Researcher: The target is glutathione S-transferase from Actinomycetota: MTRRPRRNAGKPQSADIVGHLTTLAAWEEGRDAGAYTTSTHGRTLEREGFIHCSSPEQLPQTARRFYQDVPGPLVVLIIEPALLGRSHLKLEQVGDETFPHLYGALPPEAVIAVVPAWFEEGELRLGSSR

The starting binder is: QKLFNEDRDWDAIALEFAFEEIKKQNPEIERSKIMDKLLEKAEQGNKIAKKAIVKLVKVVQAAEKDGRKFTKEELEEIYKEYEEELKEEEKQ

Modelled complex:
């Protein structure tokens, strides 16, 4: 079995920064309400039990699965776990992969960057502009 | 400019994004040794460097939201805020 460590990958919870793909509209709603509660597009924290987050390697798959046909601007929320307050991040096995799952609402102050995202010929891009 | 890189941590992506925004607002600012140093220390697990990166990114975001330009002097001030703690951490 080949272990390929990234910093903190595959280890008990030592808080790494994680990413969360969403729409700009959903982010703005949660920011203005003081609590962001979308897990993936169309699925809430309440229904799923957690907010689905990603490492950078995992993000293209999440984008293709859940956001390919979603209208409007997309963003990646970059999340600092030390700022989560009562909410907490847990690395959990889903199939052959480990995903960061956020239990509880995402307080807007834990979001340290809001990075524009868009599809270009079916591939996800990140950046300050196209 | 595209910043996505599957082999990079979110820390690096966030800091590069913040720096790209700084350059857009103030094209004469060059990438500083301060930013390289913070990234290196954070990748080594230094918690003070990670706090400094978080502070830097948030200050840049706030400045952009307010239409205010983030300056090199502000970057240096933020680094100095954490410099003492960074030195103390290295002594241990």

Modeller: All structures and binding effects here are inferred by computation, not observed.

Researcher: The binder's loop residue Arg8 grazes target Pro56. How is predicted binding affected by Arg8Phe?

Modeller: It isn't, really. Phe8 rests against target Pro56 and Leu126, but binder Trp10 loses its contact with that leucine, so gain and loss may cancel. The starting design stays.

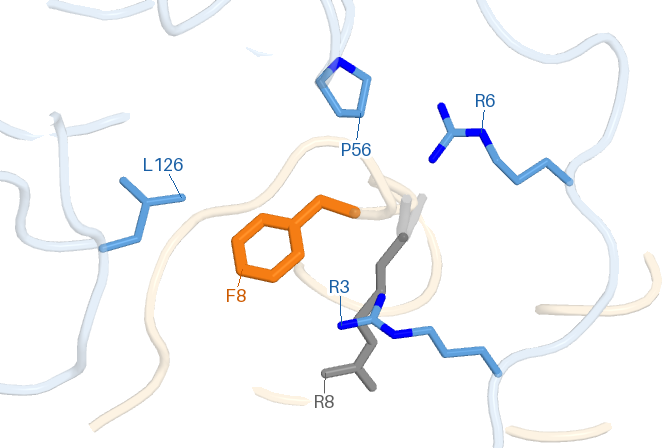
Arg8Phe, with the old side chain gray, the new one orange, and target residues including Pro56 and Leu126 blue. Dashes in these pictures mark polar contacts in a single prediction; the text counts only contacts that most of the models share.

Researcher: Phe17, in the binder's first helix, lies against target Val115, Pro116, Gly127 and Ser128. Is Phe17Glu a poorer binder than the starting design?

Modeller: Yes, it is predicted to be poorer, and has no reliable bound position. A charged carboxylate probably suits this largely nonpolar patch less than a ring does.

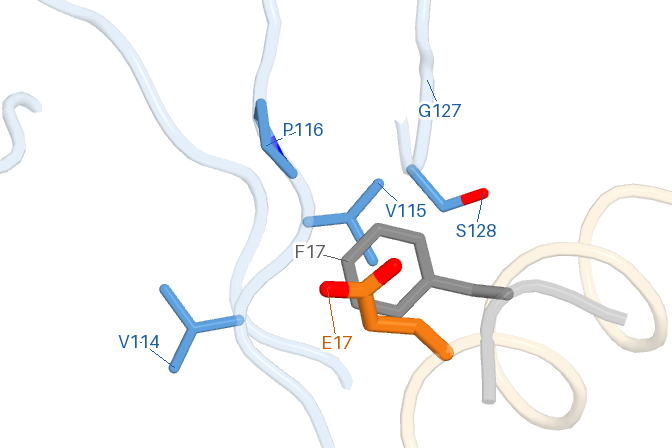
Phe17Glu beside target Val115, Pro116, Gly127 and Ser128.

Researcher: On the same helix, Glu20 hydrogen-bonds to target Ser128. Does Glu20Phe help or hurt?

Modeller: It hurts predicted binding, and the binder's placement becomes uncertain. A phenyl ring cannot make that hydrogen bond, which may be the cause.

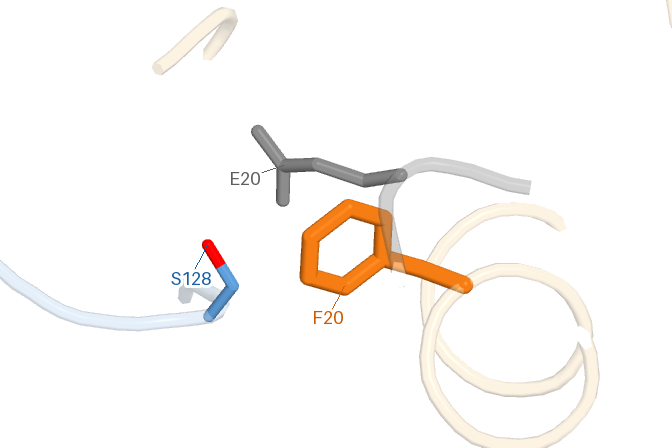
Glu20Phe beside target Ser128.

Researcher: Asp11, also in that helix, touches target Ile17. What does Asp11Leu do to binding?

Modeller: It improves predicted binding greatly, making this the best design so far, and the edit is carried forward. Leu11 still touches target Ile17, while binder Lys50 gains contact with that isoleucine and a salt bridge to target Glu80. Leucine is likely a better neighbour for a hydrophobic side chain, since aspartate is costly to shield from water.

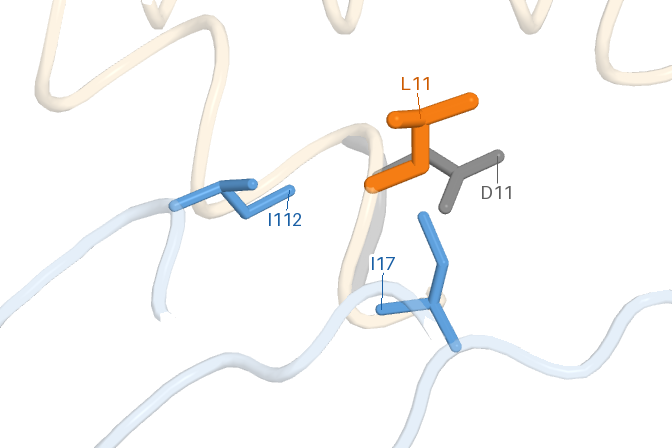
Asp11Leu with target Ile17 and Ile112.

Researcher: Lys50 makes those contacts from the binder's third helix. Is Lys50Arg a poorer binder than the best design so far?

Modeller: No, it is modelled as equivalent, so lysine stays. Arginine keeps both interactions and adds a hydrogen bond to the backbone of target Ala15, without evident benefit. Either long, positive side chain seems to serve.

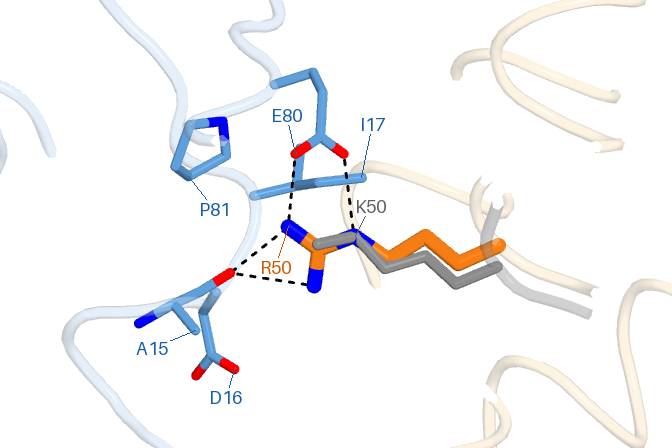
Lys50Arg with target Ala15, Ile17 and Glu80.

Researcher: Trp10, in the binder's first helix, nestles among target Ile17, Val18, Gly19, Ser55, Pro56, Leu59, Val76, Ile78 and Leu126, and hydrogen-bonds to the backbone of target Ser54. Does Trp10His help or hurt?

Modeller: It hurts badly in the prediction, leaving no trustworthy complex. Histidine is smaller and more polar, and probably cannot fill this mostly hydrophobic pocket.

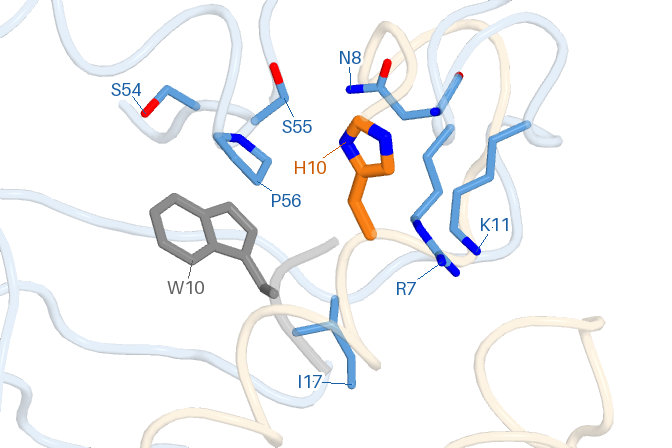
Trp10His, laid onto the earlier design's pose, near target Ile17, Ser54, Ser55 and Pro56.

Researcher: The binder's loop residue Phe4 contacts target Pro56, Leu59, Pro60 and Leu126. How does Phe4Val affect modelled binding?

Modeller: Hardly at all, and phenylalanine stays. Valine reaches only target Leu126, suggesting that the ring's other contacts add little in this design.

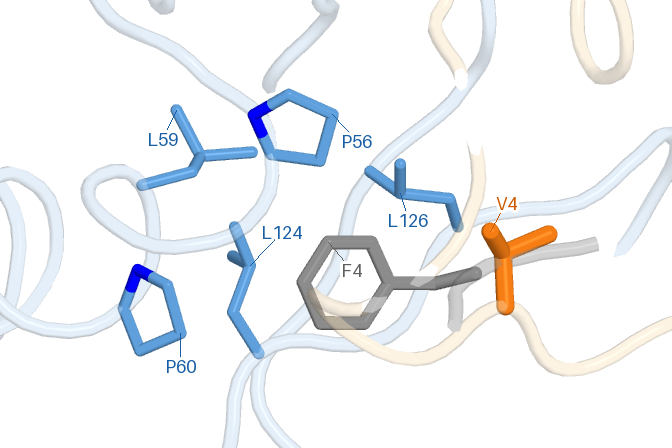
Phe4Val with target Pro56, Leu59, Pro60 and Leu126.

Researcher: Asp7, in the same loop, just brushes target Arg7. Is the Asp7Tyr variant a poorer binder?

Modeller: No, its predicted binding is equivalent, and the edit is left out. Tyrosine finds no lasting contact with the target, so its ring presumably goes unused.

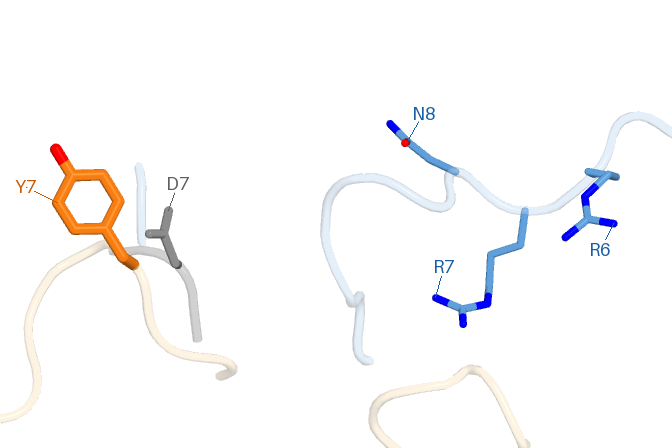
Asp7Tyr near target Arg6, Arg7 and Asn8.

Researcher: Does Asp7Lys, reversing the charge of that lightly engaged residue, help or hurt?

Modeller: Neither, by the prediction, so aspartate stays. Lysine has no consistent partner either, which may be why charge matters little here.

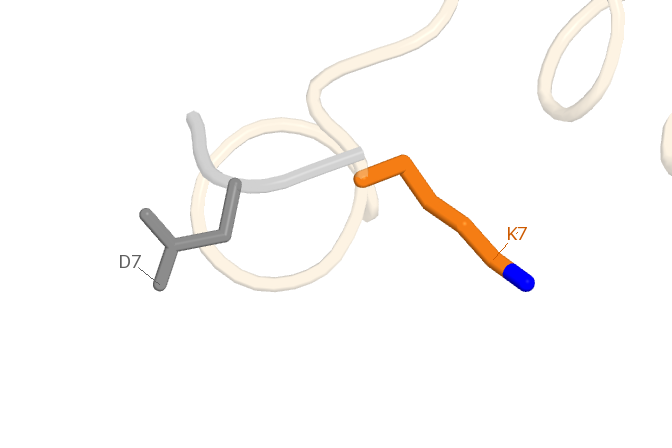
Asp7Lys, with the old binder laid onto the new pose.

Researcher: Back in the pocket around binder Trp10, how is binding affected by Trp10Pro?

Modeller: Very negatively, as computed, with no dependable docking. Proline gives up the large ring and its hydrogen bond, and may also distort the helix. Together with histidine, it suggests that this pocket needs tryptophan's size and shape.

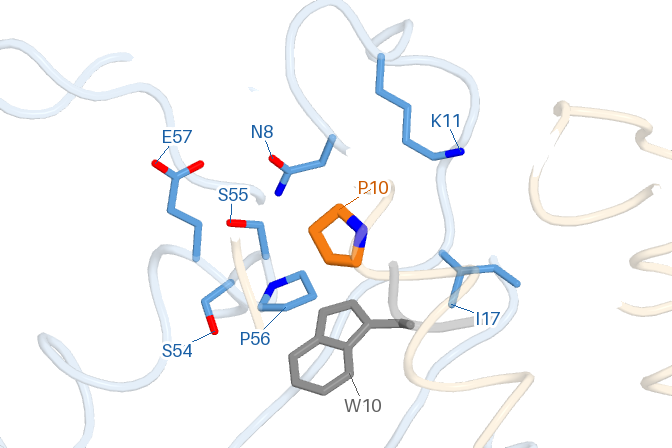
Trp10Pro, laid onto the earlier design's pose, near target Ile17, Ser54, Ser55 and Pro56.

Researcher: Gln1, at the binder's tip, skims target Leu126 and Ser129. Is Gln1Glu a poorer binder than the best design so far?

Modeller: No, it is expected to bind about equally, and is not kept. Glutamate settles on nothing in the target, and there was probably little to lose.

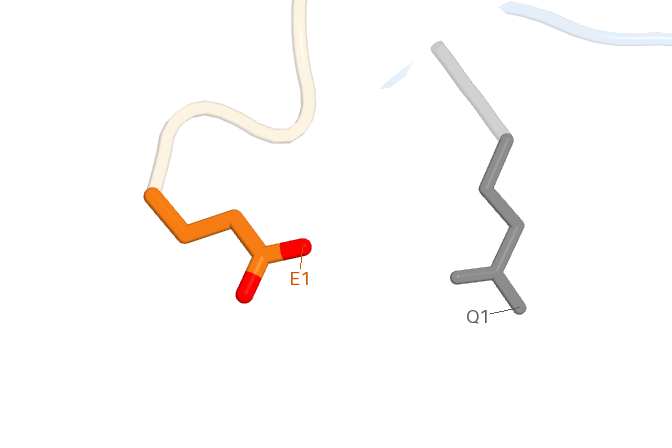
Gln1Glu, with the old binder laid onto the new pose.

Researcher: The binder's loop residue Glu6 makes only glancing contact with target Pro56, Glu57 and Pro60. Does Glu6Phe help or hurt?

Modeller: It helps predicted binding a great deal, and joins Asp11Leu in the best design so far. Phe6 sits against target Pro56, Leu59, Pro60, Leu124 and Leu126, while binder Phe4 leaves both prolines. Binder Gln1 now hydrogen-bonds to the backbone of target Ser129, and the backbone of binder Lys2 to target Ser128. Covering a hydrophobic patch likely drives the gain, perhaps aided by removing a negative charge near target Glu57.

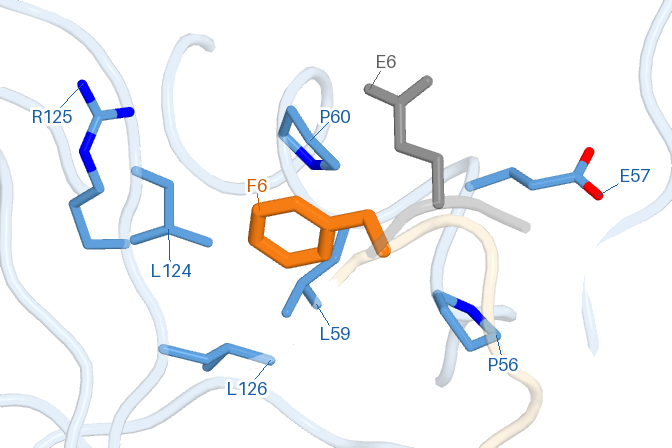
Glu6Phe with target Pro56, Glu57, Leu59, Pro60, Leu124 and Leu126.

Researcher: In this design, binder Asp7 has no persistent target contact. How does Asp7Lys affect predicted binding now?

Modeller: Again it makes no real difference, and is set aside. Lysine only brushes target Glu57, probably too lightly for the opposite charges to matter.

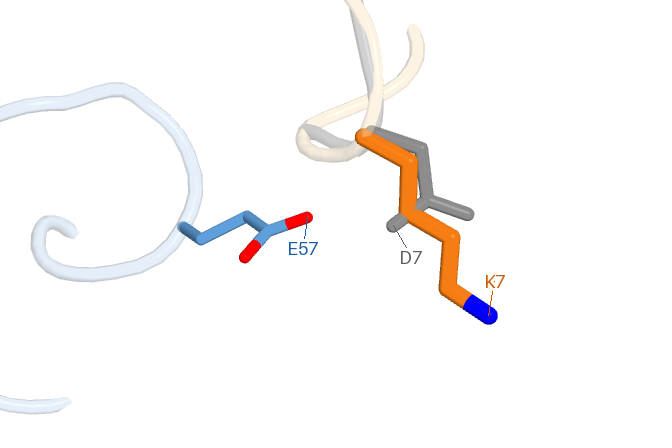
Asp7Lys near target Glu57.

Researcher: Binder Arg8 still grazes target Pro56. Does the Arg8Ile variant bind more poorly?

Modeller: No, about as well in the model, so arginine stays. Isoleucine grazes the same proline, which suggests a peripheral position. Binder Gln1 and Ile13 lose contact with target Trp118 and Pro56, respectively, at no apparent cost.

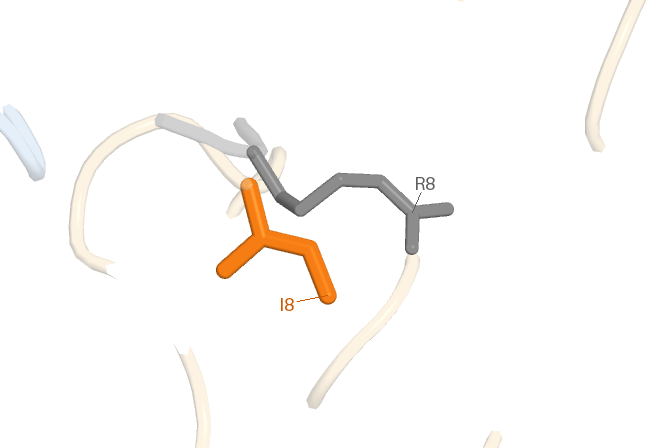
Arg8Ile in close-up.

Researcher: Binder Gln1 now leans on target Trp118, besides bonding to target Ser129. Does Gln1Lys help or hurt?

Modeller: Neither, as predicted, and glutamine stays. Lysine makes only faint contact with target Ser128 and Ser129, so the glutamine's interactions seem dispensable, as is common at flexible chain ends.

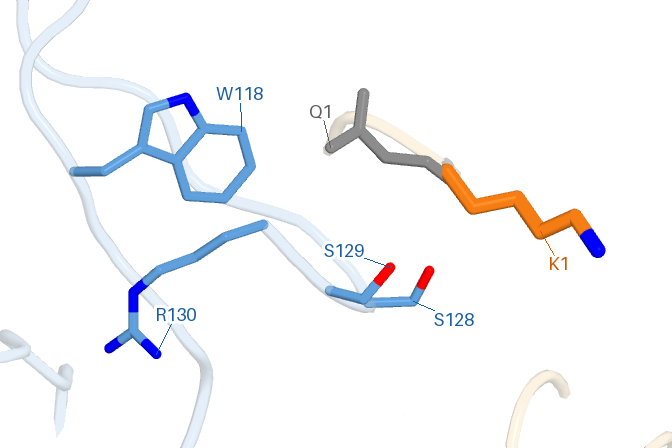
Gln1Lys with target Trp118, Ser128 and Ser129.

Researcher: Val54, in the binder's third helix, rests against target Glu80 and Ile112. How is binding affected by Val54Tyr?

Modeller: Negatively, in the prediction. Tyrosine keeps those contacts, reaches target Ile17 and hydrogen-bonds to target Glu80. However, binder Lys58 loses its contact with target Leu83 and its hydrogen bond to the backbone of target Glu109. The bulky ring may shift the helix, costing more than it gains locally.

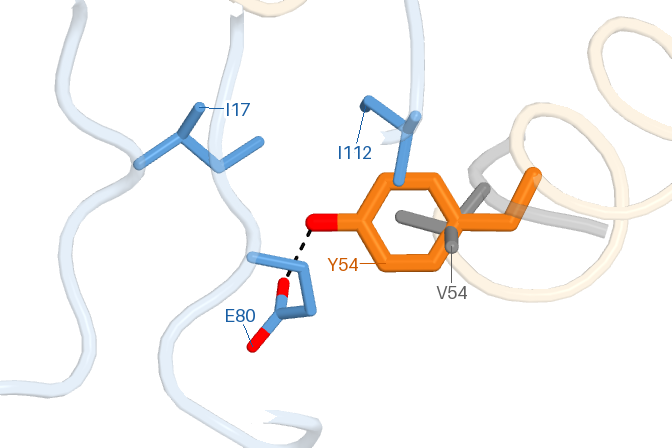
Val54Tyr with target Ile17, Glu80 and Ile112.

Researcher: Ala14, in the binder's first helix, touches target Ile78. Is Ala14Glu a poorer binder than the best design so far?

Modeller: Yes, it is predicted to be far poorer, and cannot be placed on the target with confidence. A larger, charged side chain probably fits badly in this close hydrophobic contact.

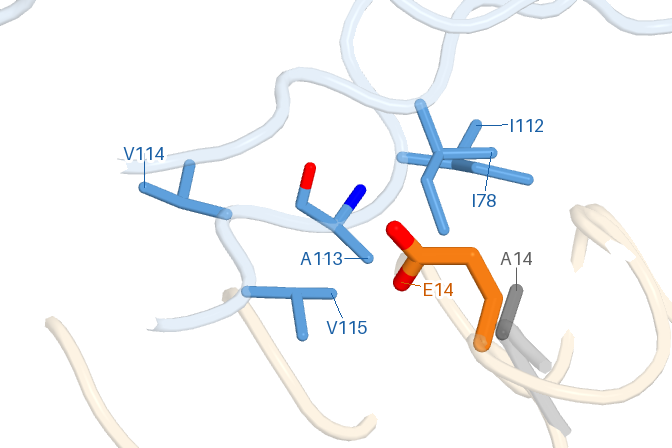
Ala14Glu, laid onto the earlier design's pose, near target Ile78, Ile112 and Val115.

Researcher: Which design ranks best overall?

Modeller: The one carrying Asp11Leu and Glu6Phe, which has a confidently modelled interface and is predicted to bind far better than the start: QKLFNFDRDWLAIALEFAFEEIKKQNPEIERSKIMDKLLEKAEQGNKIAKKAIVKLVKVVQAAEKDGRKFTKEELEEIYKEYEEELKEEEKQ

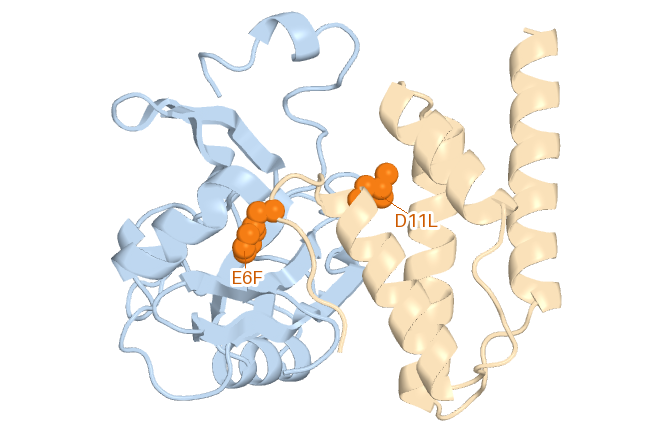
The final complex, with the target pale blue, the binder pale orange, and the Glu6Phe and Asp11Leu side chains as orange spheres.

Researcher: What does this target want from a binder?

Modeller: The predictions favor nonpolar side chains fitted to its hydrophobic surface. In the binder's first helix, that means Trp10 in the pocket, Leu11 against target Ile17, a small Ala14 against target Ile78, and Phe17 over target Val115 and Pro116. In the preceding loop, they favor Phe6 on the patch around target Pro56, Pro60 and Leu126.

Around that core, they favor keeping binder Glu20 near target Ser128 and a compact Val54 in the binder's third helix. Lysine and arginine serve equally at binder position 50, opposite target Glu80.

They argue against negative charge at binder positions 6, 11, 14 and 17, against replacing Trp10, and against bulky rings at 20 and 54. The edits tried at 1, 4, 7 and 8 change little, and extra contacts alone do not ensure better predicted binding.